# Mutating a minibinder against a DUF2293 protein

The target is a DUF2293 domain-containing protein from Hyphomicrobiales, and the binder is a 79-residue helical minibinder. Every structure and binding outcome here is computed, and none is measured.

Target sequence: MISDKAYRLRQVRKTLKLMIPNASLYDFQKVMTIAEGSHLRHLPSPILAWRSVTTHIRHNHTQYDALLEEGYDIESAKHFVLDIMNETLELWGATKRIEVNEISEIEE

Starting design: SLEEIAQRIYQELLSKGFSEESAEKFVGHFVRMVREAVEKLEEEGESEAAKSLKIRRLARAAARLADFLVERARAKASQ

Structure prediction before any mutation:
Amino acid sequence: MISDKAYRLRQVRKTLKLMIPNASLYDFQKVMTIAEGSHLRHLPSPILAWRSVTTHIRHNHTQYDALLEEGYDIESAKHFVLDIMNETLELWGATKRIEVNEISEIEE
Amino acid sequence: SLEEIAQRIYQELLSKGFSEESAEKFVGHFVRMVREAVEKLEEEGESEAAKSLKIRRLARAAARLADFLVERARAKASQ
């Protein structure tokens, strides 16, 4: 009856309501769009939700893309934005944070 | 002030072995990023306190990046 994709997206939405409770509707919907289009849809919903959140913040709430345009490599850009991403997470009510040892796990 | 922070970062980079060219480039990127961030906050009607907090947070991020670049360069040199 419910497709596997629809079920997984429903679970991601539930997870996000708990993970980023104070995010704006705009930001919440942007994160859902990323999760919907993700090639990582085979991952458990909490992992997919987290990666969608961090991807959205990195590109839309930091200077990450601008740093790449200036010629900084991906590792350097990720290192610069780490604190800014965690500040955004705090603002959105998240208890989970990005750790320094996770920088290589932030794709894109 | 932004100028004082930028000058401090510049001198720190030189003391850690950056060329004058690399240090100037880094500081130039930092100053431009701060100006753009502050302009965006002004367009959104944010307070002076919010702008000051953003400047300090960007400066901290820049200092951390500078430390990372130095550490990475030293690690490569010792291989």

The binder sits on the target through helices 2 and 3. Its M33, L58, A61 and L65 gather around target F80, while F26, H29 and L65 meet target Y72, and F68 lies against target E75 and H79. Binder R32, R57, R64 and R72 form salt bridges with the surrounding acidic residues.

## 1. M33I and A63V

This variant is expected to be a stronger binder. In helix 2, I33 keeps methionine's packing on target Q63 and L67 but loses F80. Position 63 in helix 3 makes no steady contact either way. Binder F26 also leaves target Y72, and H29 loses a hydrogen bond to target E70, so the contacts do not explain the gain. The variant becomes the working design.

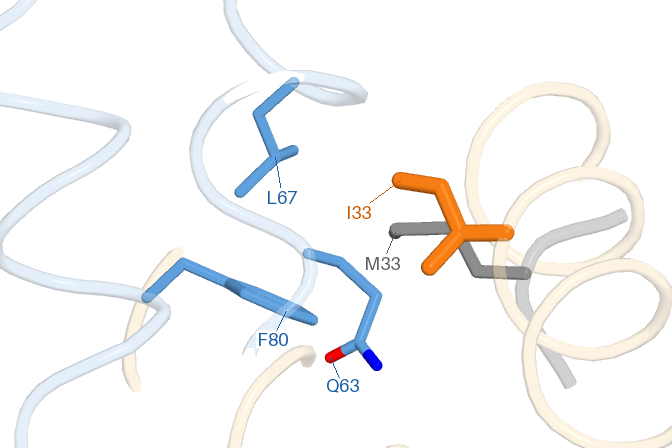
M33I near target Q63, L67 and F80, with the old side chain gray, the new one orange and target residues blue. The close-ups each come from a single predicted structure, whose polar contacts are dashed; the discussion ignores those that don't recur across predictions.

## 2. R60Y and F68H

These helix 3 mutations are predicted to be strongly deleterious. R60's salt bridge to target E87 gives way to a tyrosine that grazes target D83. The smaller, more polar H68 keeps target E75 and H79 but loses S76. Either loss could be responsible.

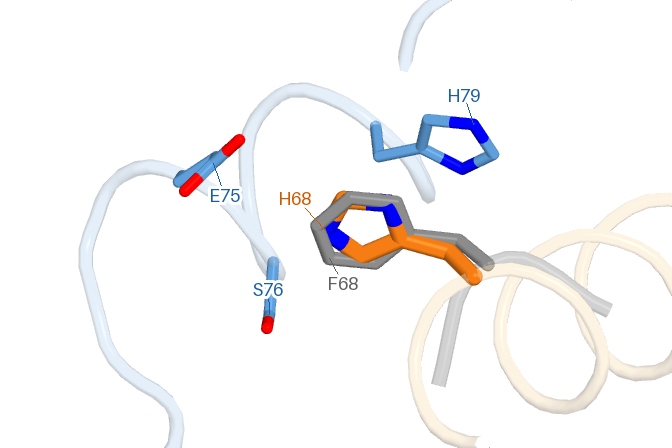
F68H beside target E75, S76 and H79.

## 3. F68A

Alanine here is expected to make a much weaker binder, and no reliable pose emerges. A methyl group probably cannot replace the broad surface that phenylalanine lays across target E75, S76 and H79.

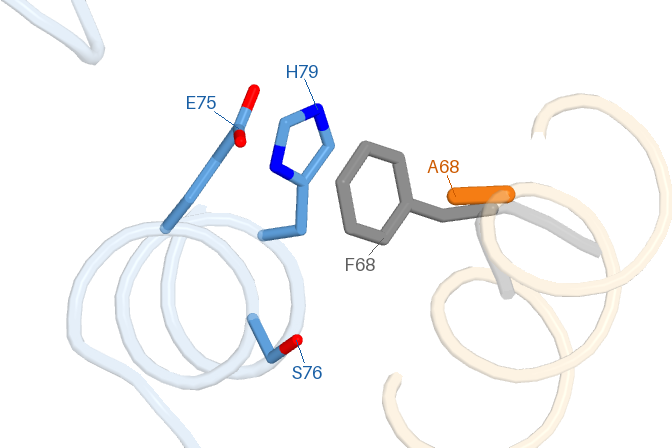
F68A superimposed on the working design, with target E75, S76 and H79.

## 4. K54E

The charge reversal is predicted to be highly deleterious, leaving the placement uncertain. K54 in helix 3 only brushes target Q63 and I84, so lost packing explains little. A new negative charge may be repelled by this acidic target face.

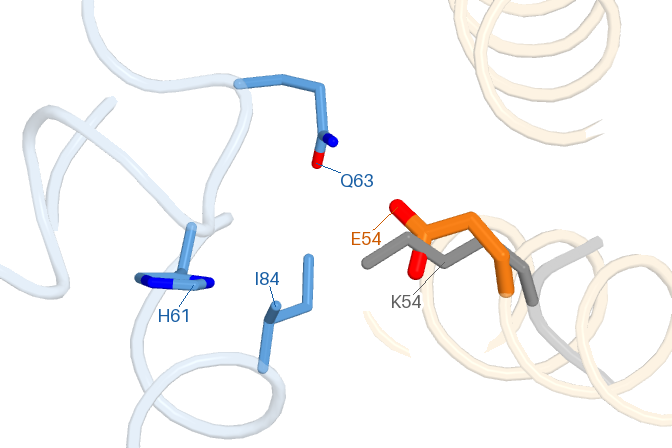
K54E overlaid on the working design near target H61, Q63 and I84.

## 5. L69Q and R72I

A much weaker binder is expected, with no dependable pose. In helix 3, L69 only skims target S76, but R72 hydrogen-bonds to it and forms salt bridges with target D73 and E75. Isoleucine can do neither, a plausible cost, though L69Q may contribute.

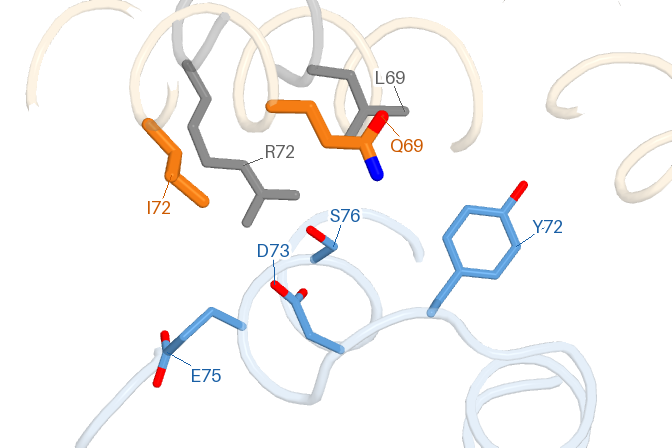
R72I and L69Q with target Y72, D73, E75 and S76.

## 6. H29F and L65E

The pair is predicted to be deleterious. In helix 2, F29 packs on target A66, L67 and E70, giving up histidine's packing and hydrogen bond with Y72. In helix 3, E65 hydrogen-bonds to target H79 and the F80 backbone and still packs on F80, but loses leucine's contacts with Y72 and S76. Binder L58 also leaves target F80. The new bonds may not repay the lost packing and the cost of sheltering a charge.

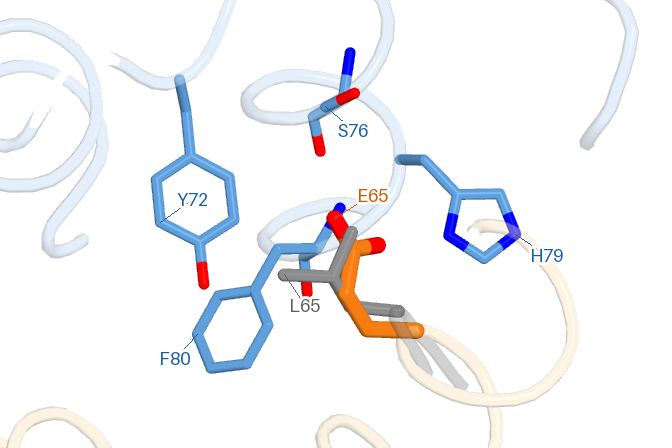
L65E among target Y72, S76, H79 and F80.

## 7. H29T and F68T

This variant is expected to bind far more weakly, and its position is unresolved. Threonine is probably too short to replace either H29 against target E70 and Y72 or F68 against target E75, S76 and H79.

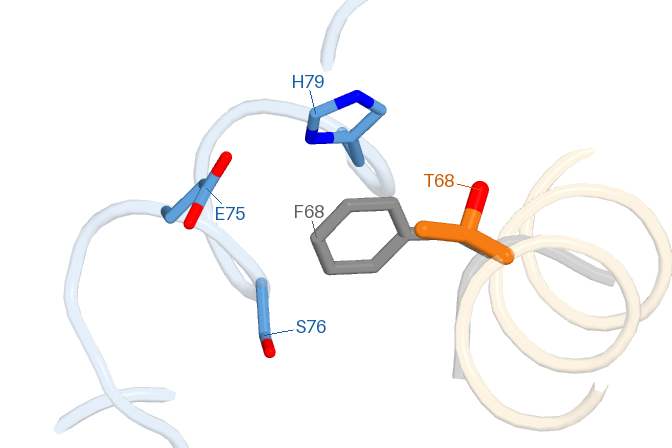
F68T superimposed on the working design, with target E75, S76 and H79.

## 8. H29L

Leucine is predicted to be deleterious. It keeps the packing on target E70 and Y72 and adds L67, but cannot hydrogen-bond to Y72. That bond may matter more than extra nonpolar contact in this pose.

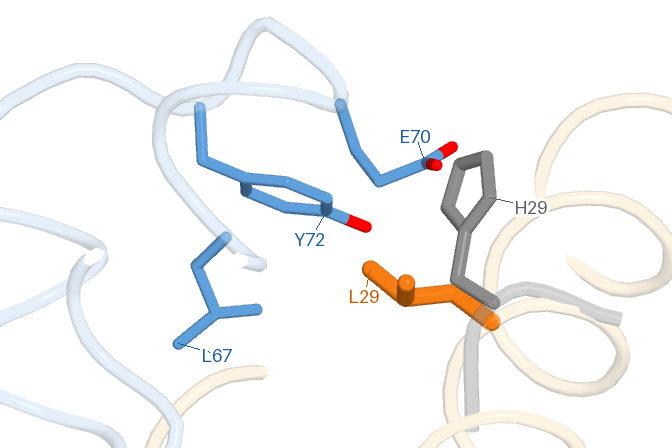
H29L beside target L67, E70 and Y72.

## 9. R57T and F68I

The expected result is a far weaker binder, without a trustworthy pose. R57T removes the charge that pairs with target E87, and F68I removes the ring covering target E75, S76 and H79. The damage cannot be divided between them, though it fits a preference for phenylalanine at 68.

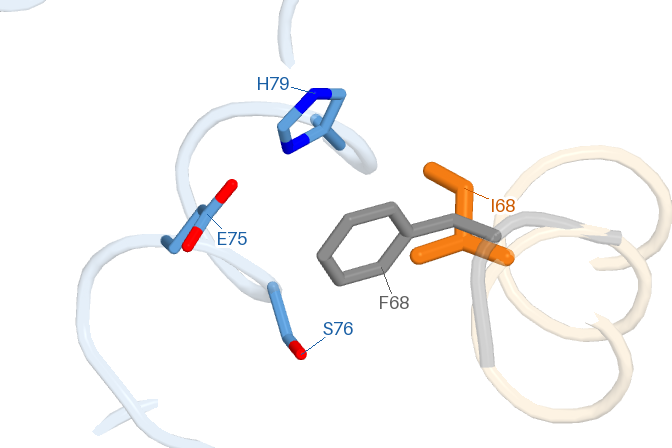
F68I near target E75, S76 and H79.

## 10. I33Q and R57K

Together these are predicted to be strongly deleterious, and no clear binding arrangement appears. Glutamine brings a polar group where I33 packs on target Q63 and L67. Lysine keeps the charge but may reproduce arginine's packing and salt bridge with target E87 poorly.

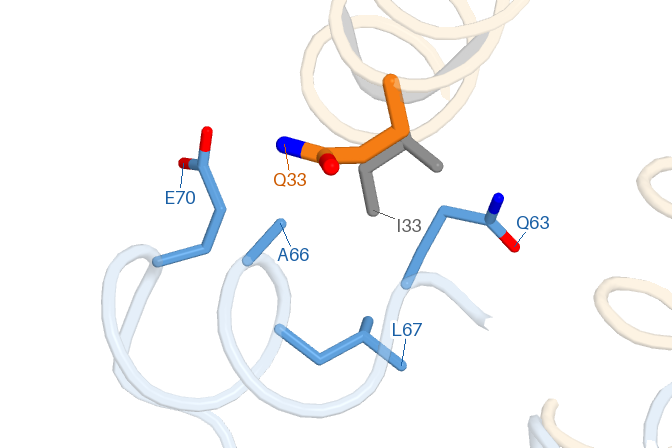
I33Q overlaid on the working design, with target Q63, A66, L67 and E70.

## 11. A37R and A62G

This variant is expected to be a much weaker binder, with uncertain docking. A37 in helix 2 just reaches target Q63, and A62 in helix 3 just reaches target F80. Arginine might crowd the interface or glycine loosen the helix, but such light contacts settle nothing.

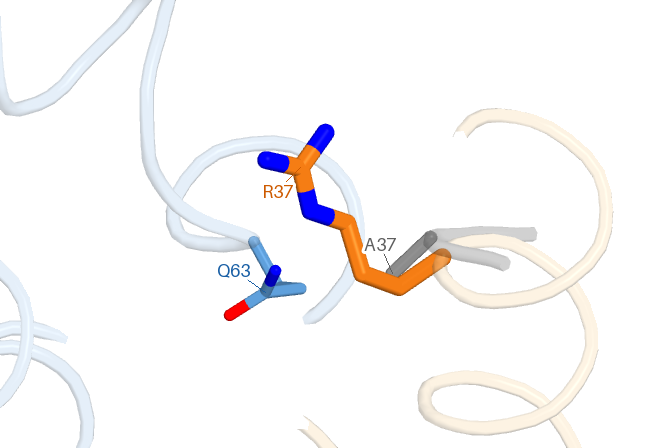
A37R near target Q63.

## 12. A61G

Removing this methyl group is predicted to be strongly beneficial. A61 in helix 3 packs on target F80, whereas G61 lies lightly against target L67, E70 and Y72 in a shifted pose. Binder R57, R64 and R72 give up contacts with target E87, D83 and E75, respectively. Having no side chain may let the helix settle where alanine would obstruct it. This becomes the working design.

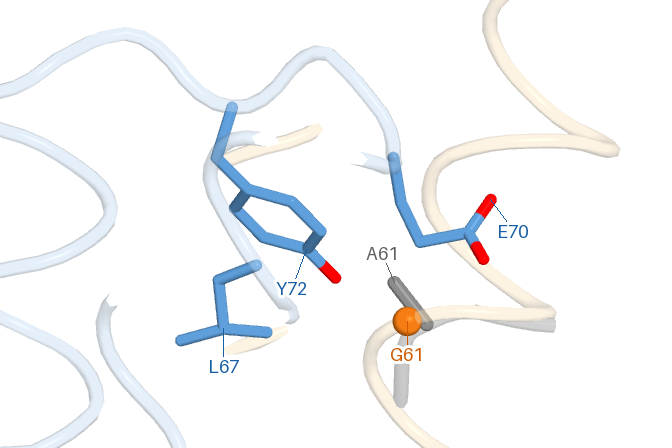
A61G with the old binder laid onto the new pose, showing target L67, E70 and Y72.

## 13. K16Q and E36K

A stronger binder is expected. Position 16 in helix 1 has no steady target contact before or after. In helix 2, E36 has none either, but K36 forms a salt bridge with target D73. That pairing is the likelier cause, although it is not isolated. Both mutations join the working design.

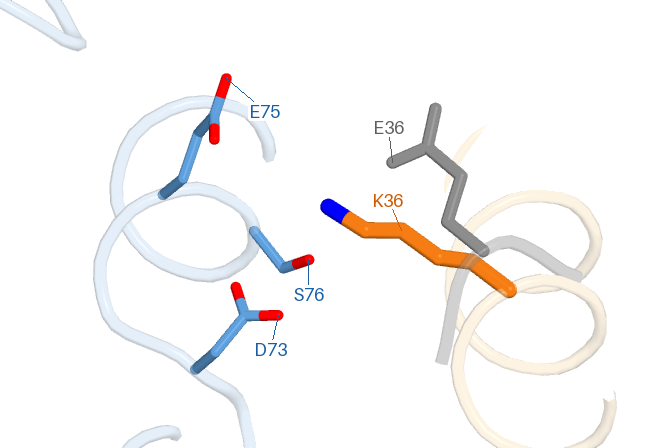
E36K near target D73, E75 and S76.

## 14. L13N and G61A

The combination is predicted to be highly deleterious. Position 13 in helix 1 stays clear of the target, though asparagine could disturb the binder's fold. A61 returns to target F80 in a different pose, leaving glycine's place by L67, E70 and Y72. This supports the idea that the methyl group obstructs that fit.

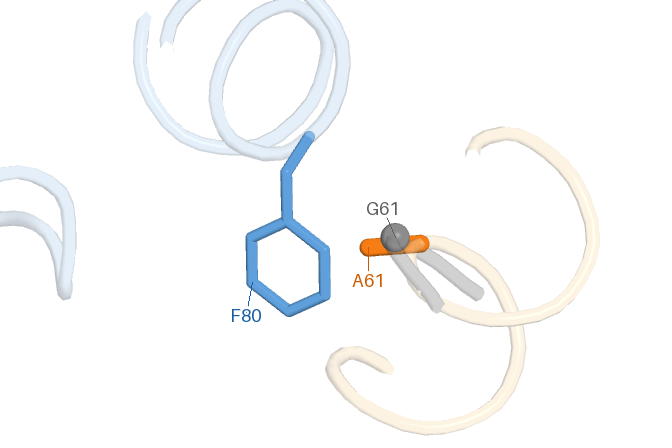
G61A with the old binder laid onto the new pose, showing target F80.

## 15. L53Q and A62G

These mutations are predicted to be neutral. Position 53 makes no steady contact either way. G62 loses alanine's packing on target F80 but keeps its backbone hydrogen bond to target Y72. Binder F30 and R72 gain packing on target F80 and I84, respectively, perhaps offsetting this loss and that of R64's packing on target E70. Neither mutation is kept.

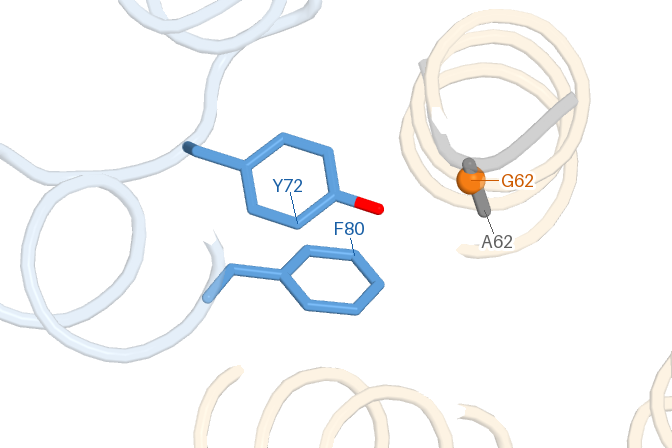
A62G beside target Y72 and F80.

## 16. F18L and G61A

This pair is expected to give a far weaker binder, and the pose is undetermined. F18, in a loop, makes no steady target contact. Alanine again adds bulk where G61 approaches target L67, E70 and Y72, making it the likelier cause, though F18L could affect the fold.

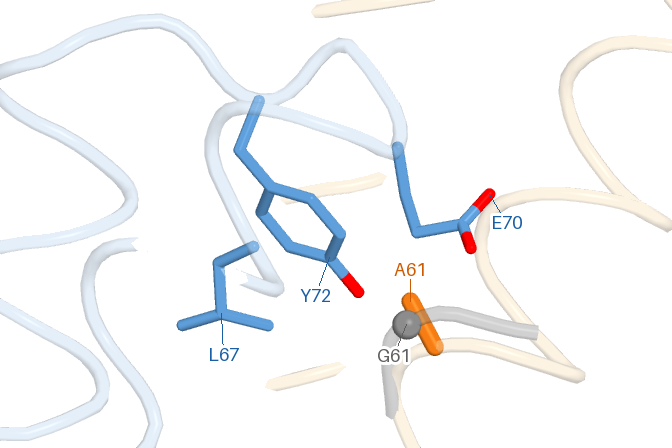
G61A superimposed on the working design, with target L67, E70 and Y72.

## 17. I33F

The larger side chain is predicted to be neutral. I33 now packs on target Y72, S76 and F80, and phenylalanine adds H79. Other gains include a salt bridge from binder K36 to target E75. However, binder R57 and R64 lose packing on target E70, and A62 loses its bond to target Y72. These changes seem to cancel, and isoleucine stays.

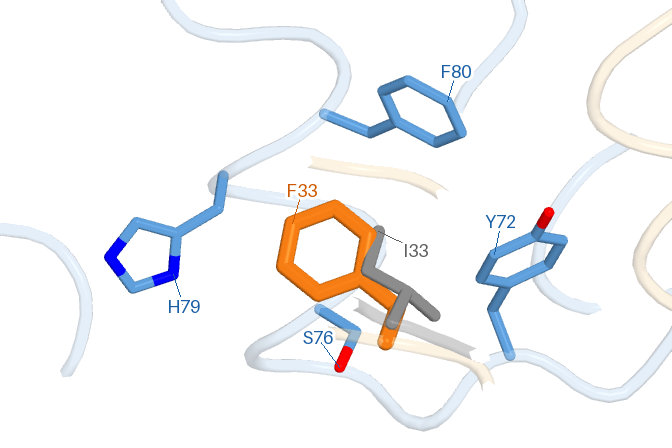
I33F among target Y72, S76, H79 and F80.

## 18. K36S and L58Q

A much weaker binder is expected. Serine loses K36's salt bridge to target D73. In helix 3, L58 packs on target Y72 and hydrogen-bonds to it through the backbone, whereas Q58 meets target F80 in a different pose. Both losses may loosen the hold on the target's loop.

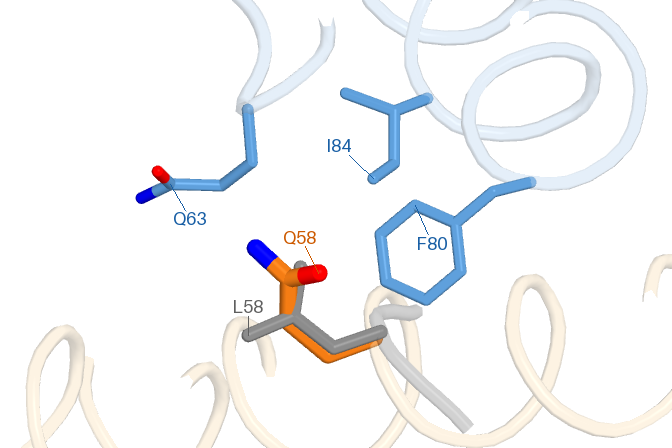
L58Q with the old binder laid onto the new pose, showing target Q63, F80 and I84.

## 19. G61N and R72S

These mutations are predicted to be strongly deleterious, with no reliable placement. Asparagine may crowd target L67, E70 and Y72. Serine removes R72's salt bridge to target E87 and probably its hydrogen bond to T88. Either could account for the decline.

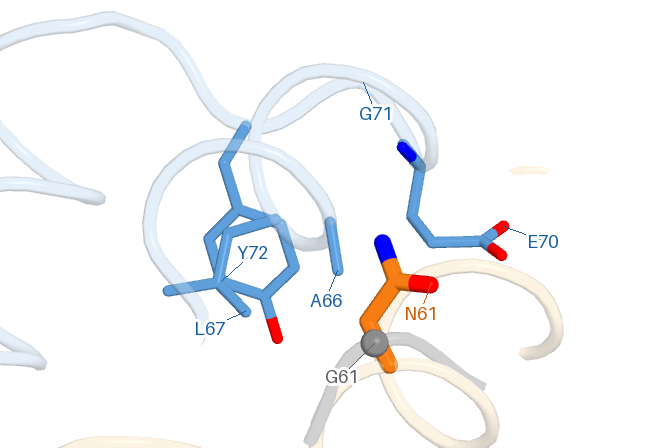
G61N overlaid on the working design, with target A66, L67, E70, G71 and Y72.

## What the target wants

The best design comes from variant 13 and carries K16Q, M33I, E36K, A61G and A63V. It is expected to be a far stronger binder than the start, and its interface is modelled with confidence.

Final design: SLEEIAQRIYQELLSQGFSEESAEKFVGHFVRIVRKAVEKLEEEGESEAAKSLKIRRLARGAVRLADFLVERARAKASQ

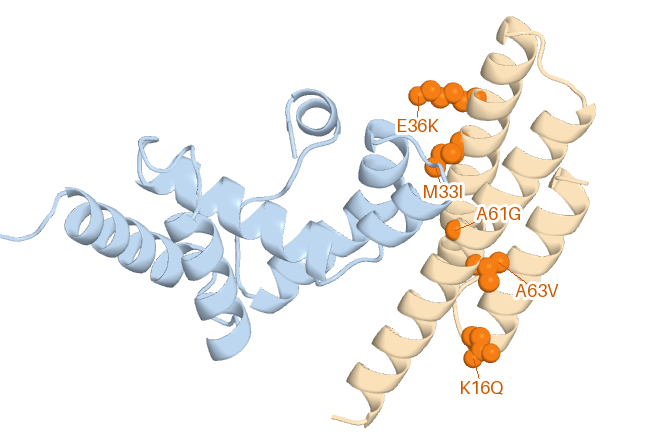
The final complex, with the target pale blue, the binder pale orange and side chains that differ from the start as orange spheres.

The predictions favor nonpolar cover for the target's Y72 and F80. Binder L58 meets Y72, F26, H29 and L65 meet F80, and position 33, where isoleucine and phenylalanine do about equally well, meets both. Glycine at binder 61 appears to permit this pose, with the backbones of 58 and 62 hydrogen-bonding to target Y72.

Around that center, the models favor long, positive side chains. Binder K25 pairs with target D83, K36 with D73, R60 and R64 with E70, and R72 with E87. F68 and H29 are worth keeping, although they are tested only in the earlier pose, and F68 now rests on target H61, T62 and Q63.

The predictions argue against a side chain at binder 61 and an acid at 54. More tentatively, since the evidence comes from paired mutations, they also disfavor polar replacements at 33, 58 and 65 and removing the positive charges that face the target's acids.